# Tuning a minibinder against a DUF3168 protein

The starting design is a 91-residue minibinder that lays its third and fourth helices against a DUF3168 domain-containing protein from Stappiaceae, with its first helix touching the edge of the site. Nothing here was tested at the bench: the structures and all effects on binding are computed.

Target sequence, possibly one domain of the protein: MSAEAEFQKLLVDTIKGNAGVMAIAAGCYDRPPKDPFKGKSAYVTLGSFEQLEDDADCISGFEFTQTLNVWSKAVGGVECKNLASLLRKLLHRADLSLTTDALVQLTVERVVTGKARDGITHQSVMTLSGQIEEVV

Starting binder: DEEDDELLKKTIRKALEVFKEYGLDKIVVEYDGKEYVFTQDNVIELFFKVDSSVVKLFIKAFAIAYGASKPTVKLLYNLAWYIKKWKKRNQ

A model of the two together, with the target as the first chain:
């Protein structure tokens, strides 16, 4: 399994394993189902993954970004902000382990909360960044 | 900022303990035609002064030469990461 694929699985498992997050979110999806809310008012999706091309000092590993999207159809933006806050607390500088490589750092670099194009759904776009290195 | 600086300080202390525990003597890293000599006394100074590529080569050489554990190697990469971030803030 590639380091990228293992990181995605680790990220999803970490999010789904947190009771506070899952009390609010219906799920954490790579590809959301037809009804991603499933009778709740919020859910989380994976966004883009980007490996940084200009990291000239990354001889044996790489720096990356990963986007998360928080969606909420609750009245007002408080639910969306609260869920993003829980995710930030869970993930920012979290000490997570990959099987072979080292996940050197994982940080929440930015959270931008607004409304989706439909004018009804609230969206937080969370940008994670990190570094993966070979141990030897 | 203040949180990152405190984490940097903490990580430096842990790294120094690691280098003492493993008994770091001397590791020579060659990069871009130049040699860098890492010793117990200068290792932290060099992490700040040299190109991050040199630091990563040192970490790998240290891991191989001293049989450093995965958590130890992760700690040293974290030190390098915090120093790189500090440098960007303090150009």

Helix 4 runs along the target strands that carry Val104, Gln105 and Glu133, and the binder's Lys70 and Lys74 hydrogen-bond to backbone in and beside the preceding target loop. Helix 3 meets target Asp57, Ile59 and the C-terminal tail, while helix 1 reaches target Arg93.

Each candidate makes substitutions in the baseline, meaning the best design so far, and is compared with it.

## 1. What does p.Leu7Met/p.Trp81Tyr/p.Tyr82Phe/p.Ile83Val do?

In helix 1, Leu7 rests against target Arg93. In helix 4, Trp81 covers target Gln105, Thr107 and Gln131, Tyr82 hydrogen-bonds to Gln105, and Ile83 has no lasting contact.

Predicted binding is stronger, and this candidate becomes the baseline. Tyr81 and Phe82 both lie against target Gln105, Met7 only grazes Arg93, and Val83 stays clear. The Tyr82 hydrogen bond appears dispensable, but no one substitution can take the credit.

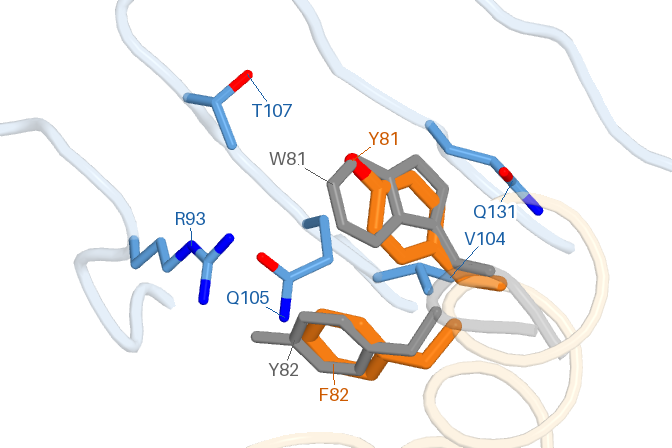
The p.Trp81Tyr/p.Tyr82Phe substitutions near target Arg93, Gln105, Thr107 and Gln131, with old side chains gray, new ones orange and target residues blue. In every panel, a dashed line is a polar contact in that particular model; the text counts only contacts that most of the models share.

## 2. How does p.Ser53Asn fare?

Ser53, in helix 3, sits against target Ile59.

Predicted binding is about the same, so the baseline stays. Asn53 keeps that contact and hydrogen-bonds to the backbone of target Ala56. However, binder Ser52 stops packing against target Asp57, and Lys60 loses its bond to the target Val136 backbone. Gains and losses may cancel.

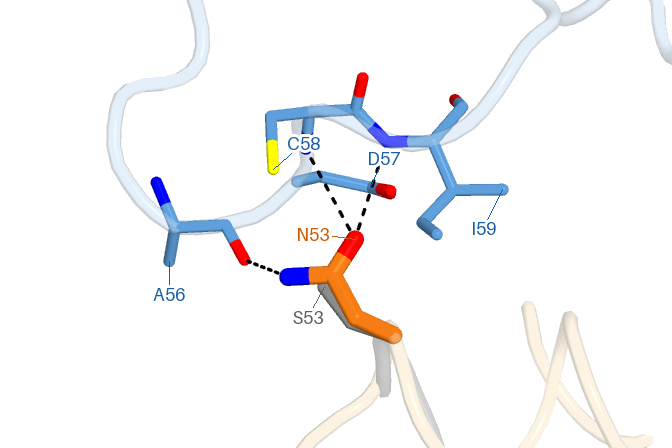
The p.Ser53Asn substitution beside target Ala56, Asp57 and Ile59.

## 3. What follows from p.Asp4Gln/p.Ser53Asp/p.Tyr81Phe/p.Lys84Glu?

Asp4 forms a salt bridge with target Arg93, Ser53 touches Ile59, and Tyr81 leans on Gln105. Lys84, in helix 4, pairs with the target's Asp55, Asp57 and Glu63.

The combination is computed to be unfavorable and is dropped. Asp53 touches target Ala56 and Ile59, and Phe81 meets Val104 and Gln105. But Gln4 scarcely reaches Arg93, Glu84 disengages, and binder Ser52 and Lys56 lose hydrogen bonds to target Asp57. Adding negative charge beside an acidic patch is a plausible cause, though it is not isolated.

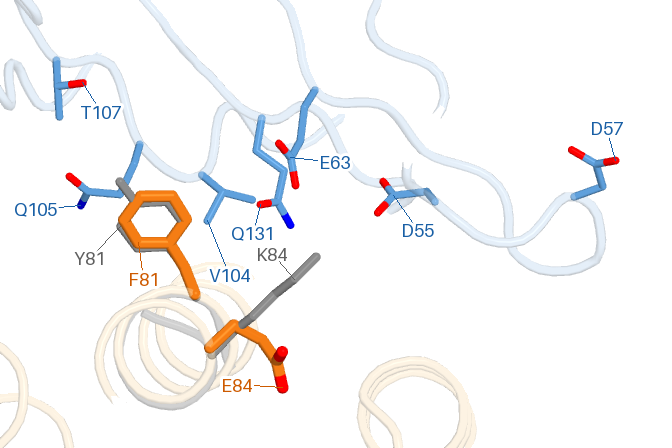
The p.Tyr81Phe/p.Lys84Glu substitutions with target Asp55, Asp57, Glu63, Val104 and Gln105.

## 4. What happens with p.Ser53Gly/p.Val73His/p.Phe82Tyr/p.Lys84Gln?

Ser53 contacts target Ile59. Along helix 4, Val73 meets target Val135, Phe82 meets Gln105, and Lys84 faces the acidic patch.

Predicted binding is far weaker, and the baseline stands. The binder cannot be placed reliably, so there are no new contacts to read. Glycine may loosen helix 3, histidine may fit poorly against a valine, and glutamine cannot form salt bridges; any of these could contribute.

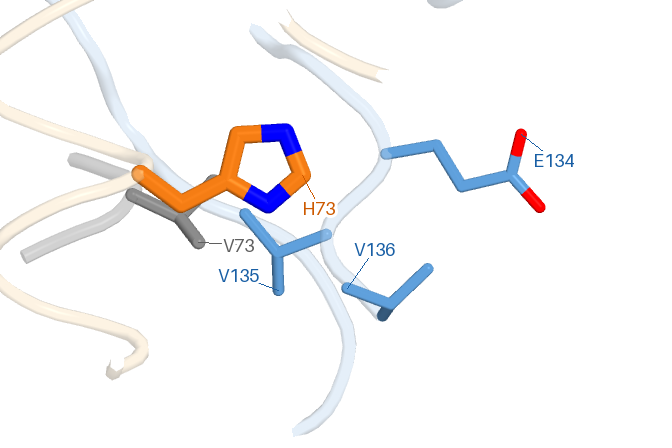
The p.Val73His substitution near target Glu134, Val135 and Val136.

## 5. What is the effect of p.Asn78Leu?

Asn78, midway along helix 4, touches target Val104 and hydrogen-bonds to its backbone and to Gln105.

This substitution is computed to be favorable and is carried forward. Leu78 gives up the hydrogen bonds and simply packs against target Val104. Elsewhere, binder Glu3, Ser53 and Phe82 ease away from target Arg93, Ile59 and Gln105, respectively. Leucine's nonpolar fit against the valine is probably worth more than hydrogen bonds that water could also supply.

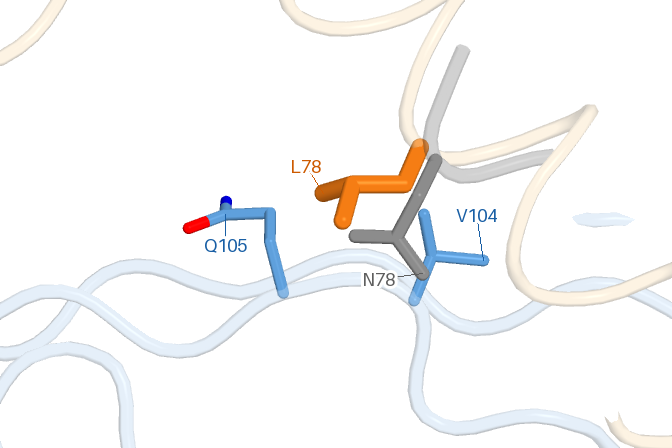
The p.Asn78Leu substitution beside target Val104 and Gln105.

## 6. Does p.Ala65Lys change anything?

Ala65, in helix 3, makes no lasting contact with the target.

Predicted binding is weaker, so alanine stays. Lys65 does not engage the target either. Binder Glu3 settles against target Arg93, while binder Asp51 comes near the like-charged target Asp57. That repulsion might matter, but the contacts offer no direct explanation.

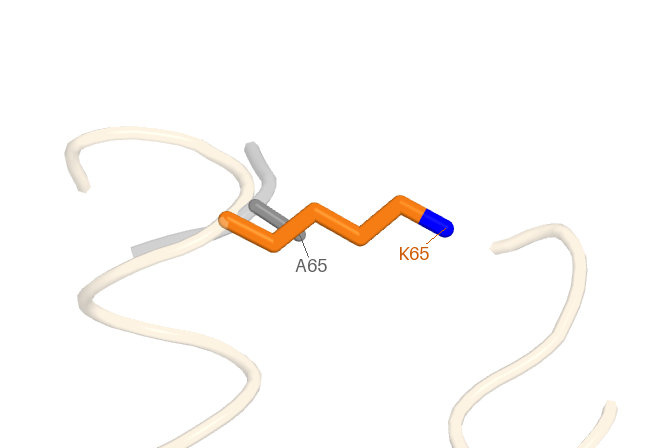
The p.Ala65Lys substitution, with no target residue near enough to draw.

## 7. How does p.Asp4Gly/p.Lys84Arg compare?

In the baseline, Asp4 pairs with target Arg93 and Lys84 with target Glu63.

The pair is computed to be unfavorable and is not kept. Arg84 preserves the salt bridge and adds a hydrogen bond to target Gln131, whereas Gly4 loses touch with the target. The missing Arg93 bridge or a more flexible helix 1 could be responsible, although a cost from arginine cannot be excluded.

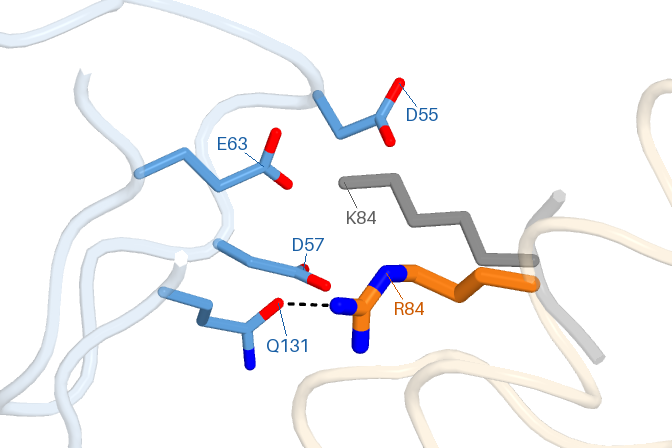
The p.Lys84Arg substitution among target Asp55, Asp57, Glu63 and Gln131.

## 8. What comes of p.Lys70Trp/p.Lys74Arg/p.Tyr77Leu/p.Leu78Phe?

These all lie in helix 4. Lys70 bonds to the backbone of target Leu98, Thr99 and Asp101 and touches Val135. Lys74 pairs with target Asp95, bonds to the Leu96 and Leu103 backbone, and touches Ala102. Tyr77 covers target Val104 and Glu133, and Leu78 also meets Val104.

Predicted binding becomes much weaker, and the candidate is discarded. No dependable bound arrangement emerges. A lysine's compact charged tip can serve several backbone carbonyls at once, which tryptophan cannot and arginine may not do in the same space. The ring changes could matter as well.

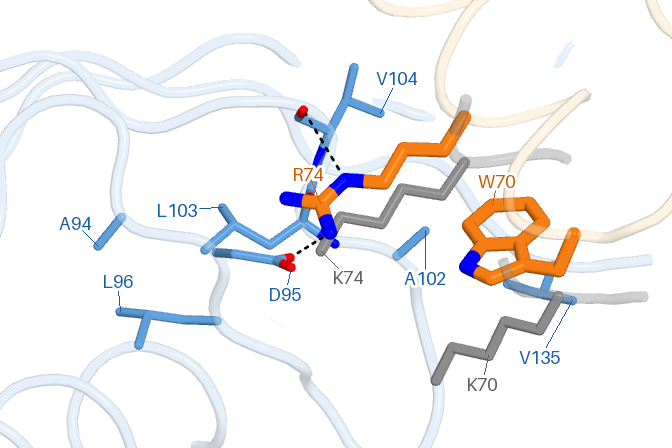
The p.Lys70Trp/p.Lys74Arg substitutions near target Asp95, Leu96, Ala102, Leu103 and Val135.

## 9. Where does p.Arg13Glu leave the design?

Arg13 lies in helix 1, without steady contact with the target.

The charge reversal is computed to be roughly neutral, and the baseline is retained. Glu13 also stays out of the interface, which probably explains the tolerance. Binder Lys84 picks up a salt bridge to target Asp54 with no evident benefit.

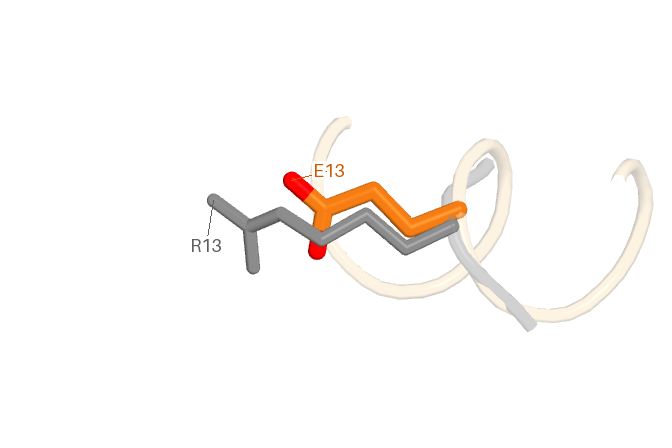
The p.Arg13Glu substitution, too far from the target for any of its residues to appear.

## 10. What about p.Leu24Met?

Leu24 belongs to a binder loop and does not engage the target.

Predicted binding is essentially unchanged, so leucine remains. Met24 makes no lasting contact either, and exchanging similar nonpolar side chains here likely leaves the binding face undisturbed.

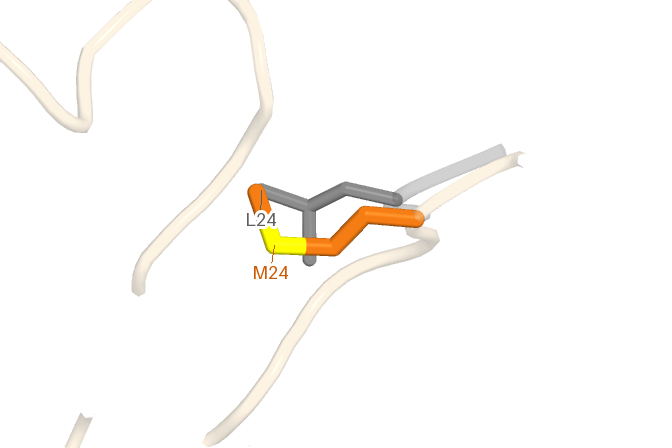
The p.Leu24Met substitution, with no target residue in drawing range.

## 11. How does p.Glu3Leu/p.Lys74Arg/p.Tyr77Leu/p.Lys85Met turn out?

Glu3, in helix 1, brushes target His92 and Arg93. Lys74 holds target Asp95 and nearby backbone, Tyr77 covers Val104 and Glu133, and Lys85, in helix 4, sits near the like-charged Arg93.

The set is computed to be highly unfavorable and is left behind. Again, the binder's placement is too uncertain to interpret. This candidate shares p.Lys74Arg/p.Tyr77Leu with candidate 8, which casts suspicion on one or both without proving either responsible.

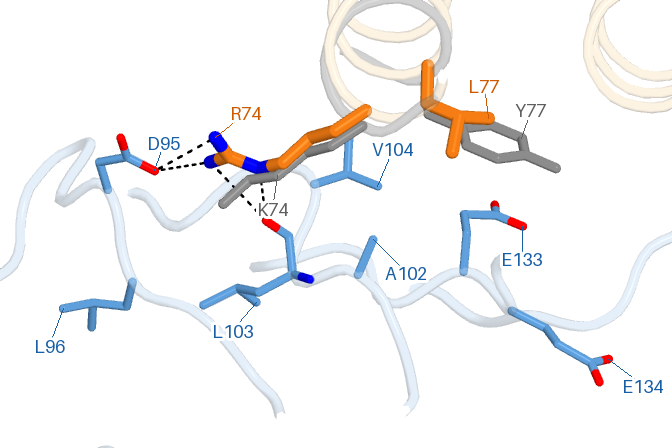
The p.Lys74Arg/p.Tyr77Leu substitutions with target Asp95, Leu96, Leu103, Val104 and Glu133.

## 12. What does p.Leu78Arg bring?

Leu78 makes a nonpolar contact with target Val104.

Weaker binding is predicted, and leucine is kept. Arg78 still touches Val104 and restores the hydrogen bonds that asparagine made to its backbone and to Gln105. Meanwhile, binder Lys56 slips off target Glu133, Lys60 loses a salt bridge to Glu134, and Phe82 leaves Arg93. As in candidate 5, leucine seems to suit this spot better than a hydrogen-bonding side chain.

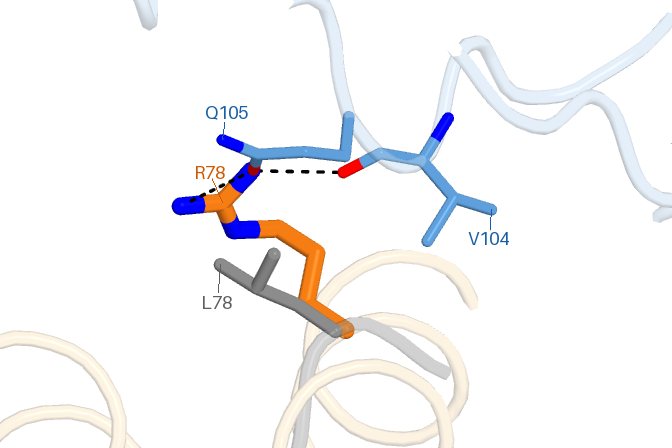
The p.Leu78Arg substitution next to target Val104 and Gln105.

## 13. What results from p.Leu57Phe/p.Lys60Arg/p.Val73Met/p.Tyr77Trp?

In helix 3, Leu57 meets target Ile59, and Lys60 binds Glu134 and the Val136 backbone. In helix 4, Val73 touches target Val135, and Tyr77 covers Val104 and Glu133.

Predicted binding weakens sharply, leaving the baseline in place. Phe57 shifts to target Cys58, Arg60 merely rests on Val136, and Met73 only skims the tail, although Trp77 keeps the same partners. Every replacement is larger, so together they may crowd the interface.

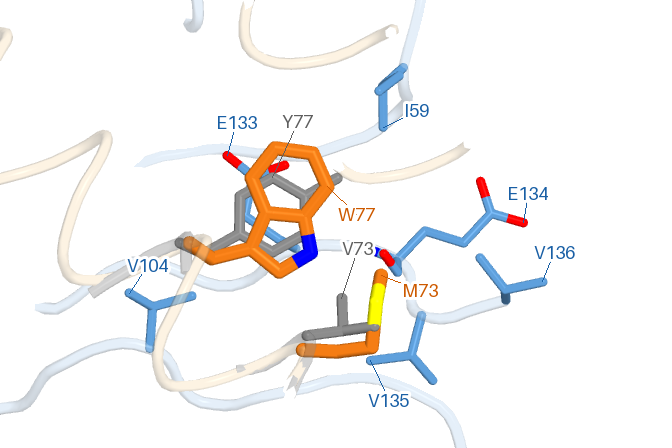
The p.Val73Met/p.Tyr77Trp substitutions near target Val104, Glu133, Val135 and Val136.

## 14. How does the design respond to p.Phe82Gln?

In the current baseline, Phe82 lies against target Arg93.

This single substitution is computed to be strongly unfavorable, so phenylalanine stays. Gln82 leaves Arg93 and hardly reaches target Gln105. Binder Glu3 and Met7 move onto Arg93, and Leu78 onto Gln105, without making up the difference. An aromatic face can stack against arginine, and glutamine probably offers too little comparable surface.

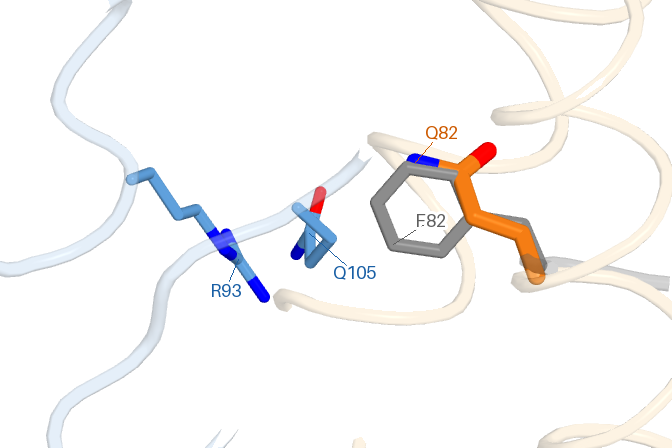
The p.Phe82Gln substitution with target Arg93 and Gln105.

## 15. What does p.Asp51Ser/p.Tyr77Phe do?

Asp51 sits in a binder loop with no steady target contact, while Tyr77 covers target Val104 and Glu133.

Stronger binding is predicted, making this the new baseline. Phe77 keeps both partners and Ser51 gains none, so the contacts do not explain the gain. Removing the hydroxyl may ease burial of the ring, or removing an acid may lessen repulsion from the target's acidic loop. The two effects are not separated.

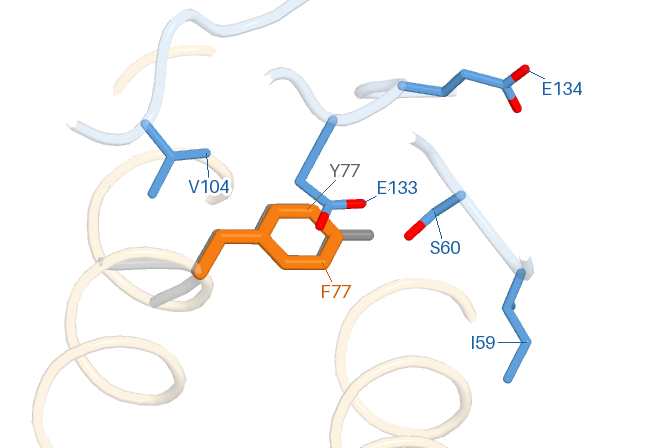
The p.Tyr77Phe substitution beside target Val104, Glu133 and Glu134.

## 16. What happens with p.Leu78Val?

Leu78 still nestles against target Val104.

Predicted binding is much weaker, and the substitution is rejected. Val78 touches Val104 too, but binder Lys70 loses its bonds to the backbone of target Leu98 and Asp101, and Lys74 comes off Val104. Valine is shorter and less suited to helices, so it may seat helix 4 differently. Nonpolar character alone is apparently not enough.

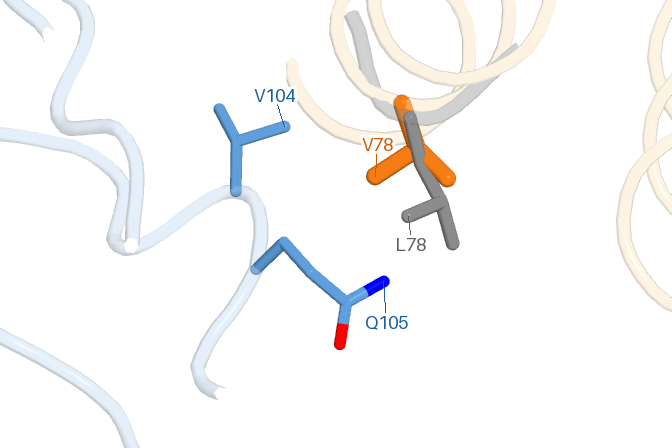
The p.Leu78Val substitution beside target Val104 and Gln105.

## The resulting design

Candidate 15 is the best overall, carrying p.Leu7Met/p.Asp51Ser/p.Tyr77Phe/p.Asn78Leu/p.Trp81Tyr/p.Tyr82Phe/p.Ile83Val. Its predicted binding is far stronger than the starting design's, and its interface is modelled with confidence.

Final binder: DEEDDEMLKKTIRKALEVFKEYGLDKIVVEYDGKEYVFTQDNVIELFFKVSSSVVKLFIKAFAIAYGASKPTVKLLFLLAYFVKKWKKRNQ

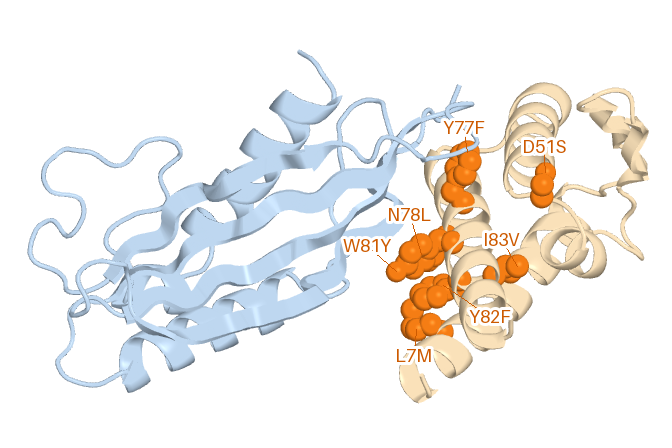
The whole final complex, with the target pale blue, the binder pale orange and the side chains that differ from the start as orange spheres.

## What this target wants from a binder

The predictions favor a nonpolar and aromatic stripe along binder helix 4: Val73 against target Val135, Phe77 over Val104 and Glu133, Leu78 on Val104, Tyr81 on Gln105, and Phe82 against Arg93. Single substitutions give the firmest evidence, favoring leucine over asparagine, arginine or valine at position 78, and phenylalanine over glutamine at 82.

Around this stripe, they favor keeping complementary charges, though that evidence comes from the modelled contacts and combined substitutions. Binder Lys70 and Lys74 grip the target backbone between Leu96 and Leu103, with Lys74 also pairing with Asp95. Binder Lys56, Lys60 and Lys84 meet target Glu133, Glu134 and Glu63, respectively, while binder Glu3 and Asp4 pair with target Arg93. Binder Leu57 adds a nonpolar contact with target Ile59.

The predictions argue against placing acids opposite the target's acidic patch, replacing the central lysines, or enlarging several side chains near the target's tail at once. Above all, they favor a well-fitting nonpolar side chain at target Val104 over extra hydrogen bonds there.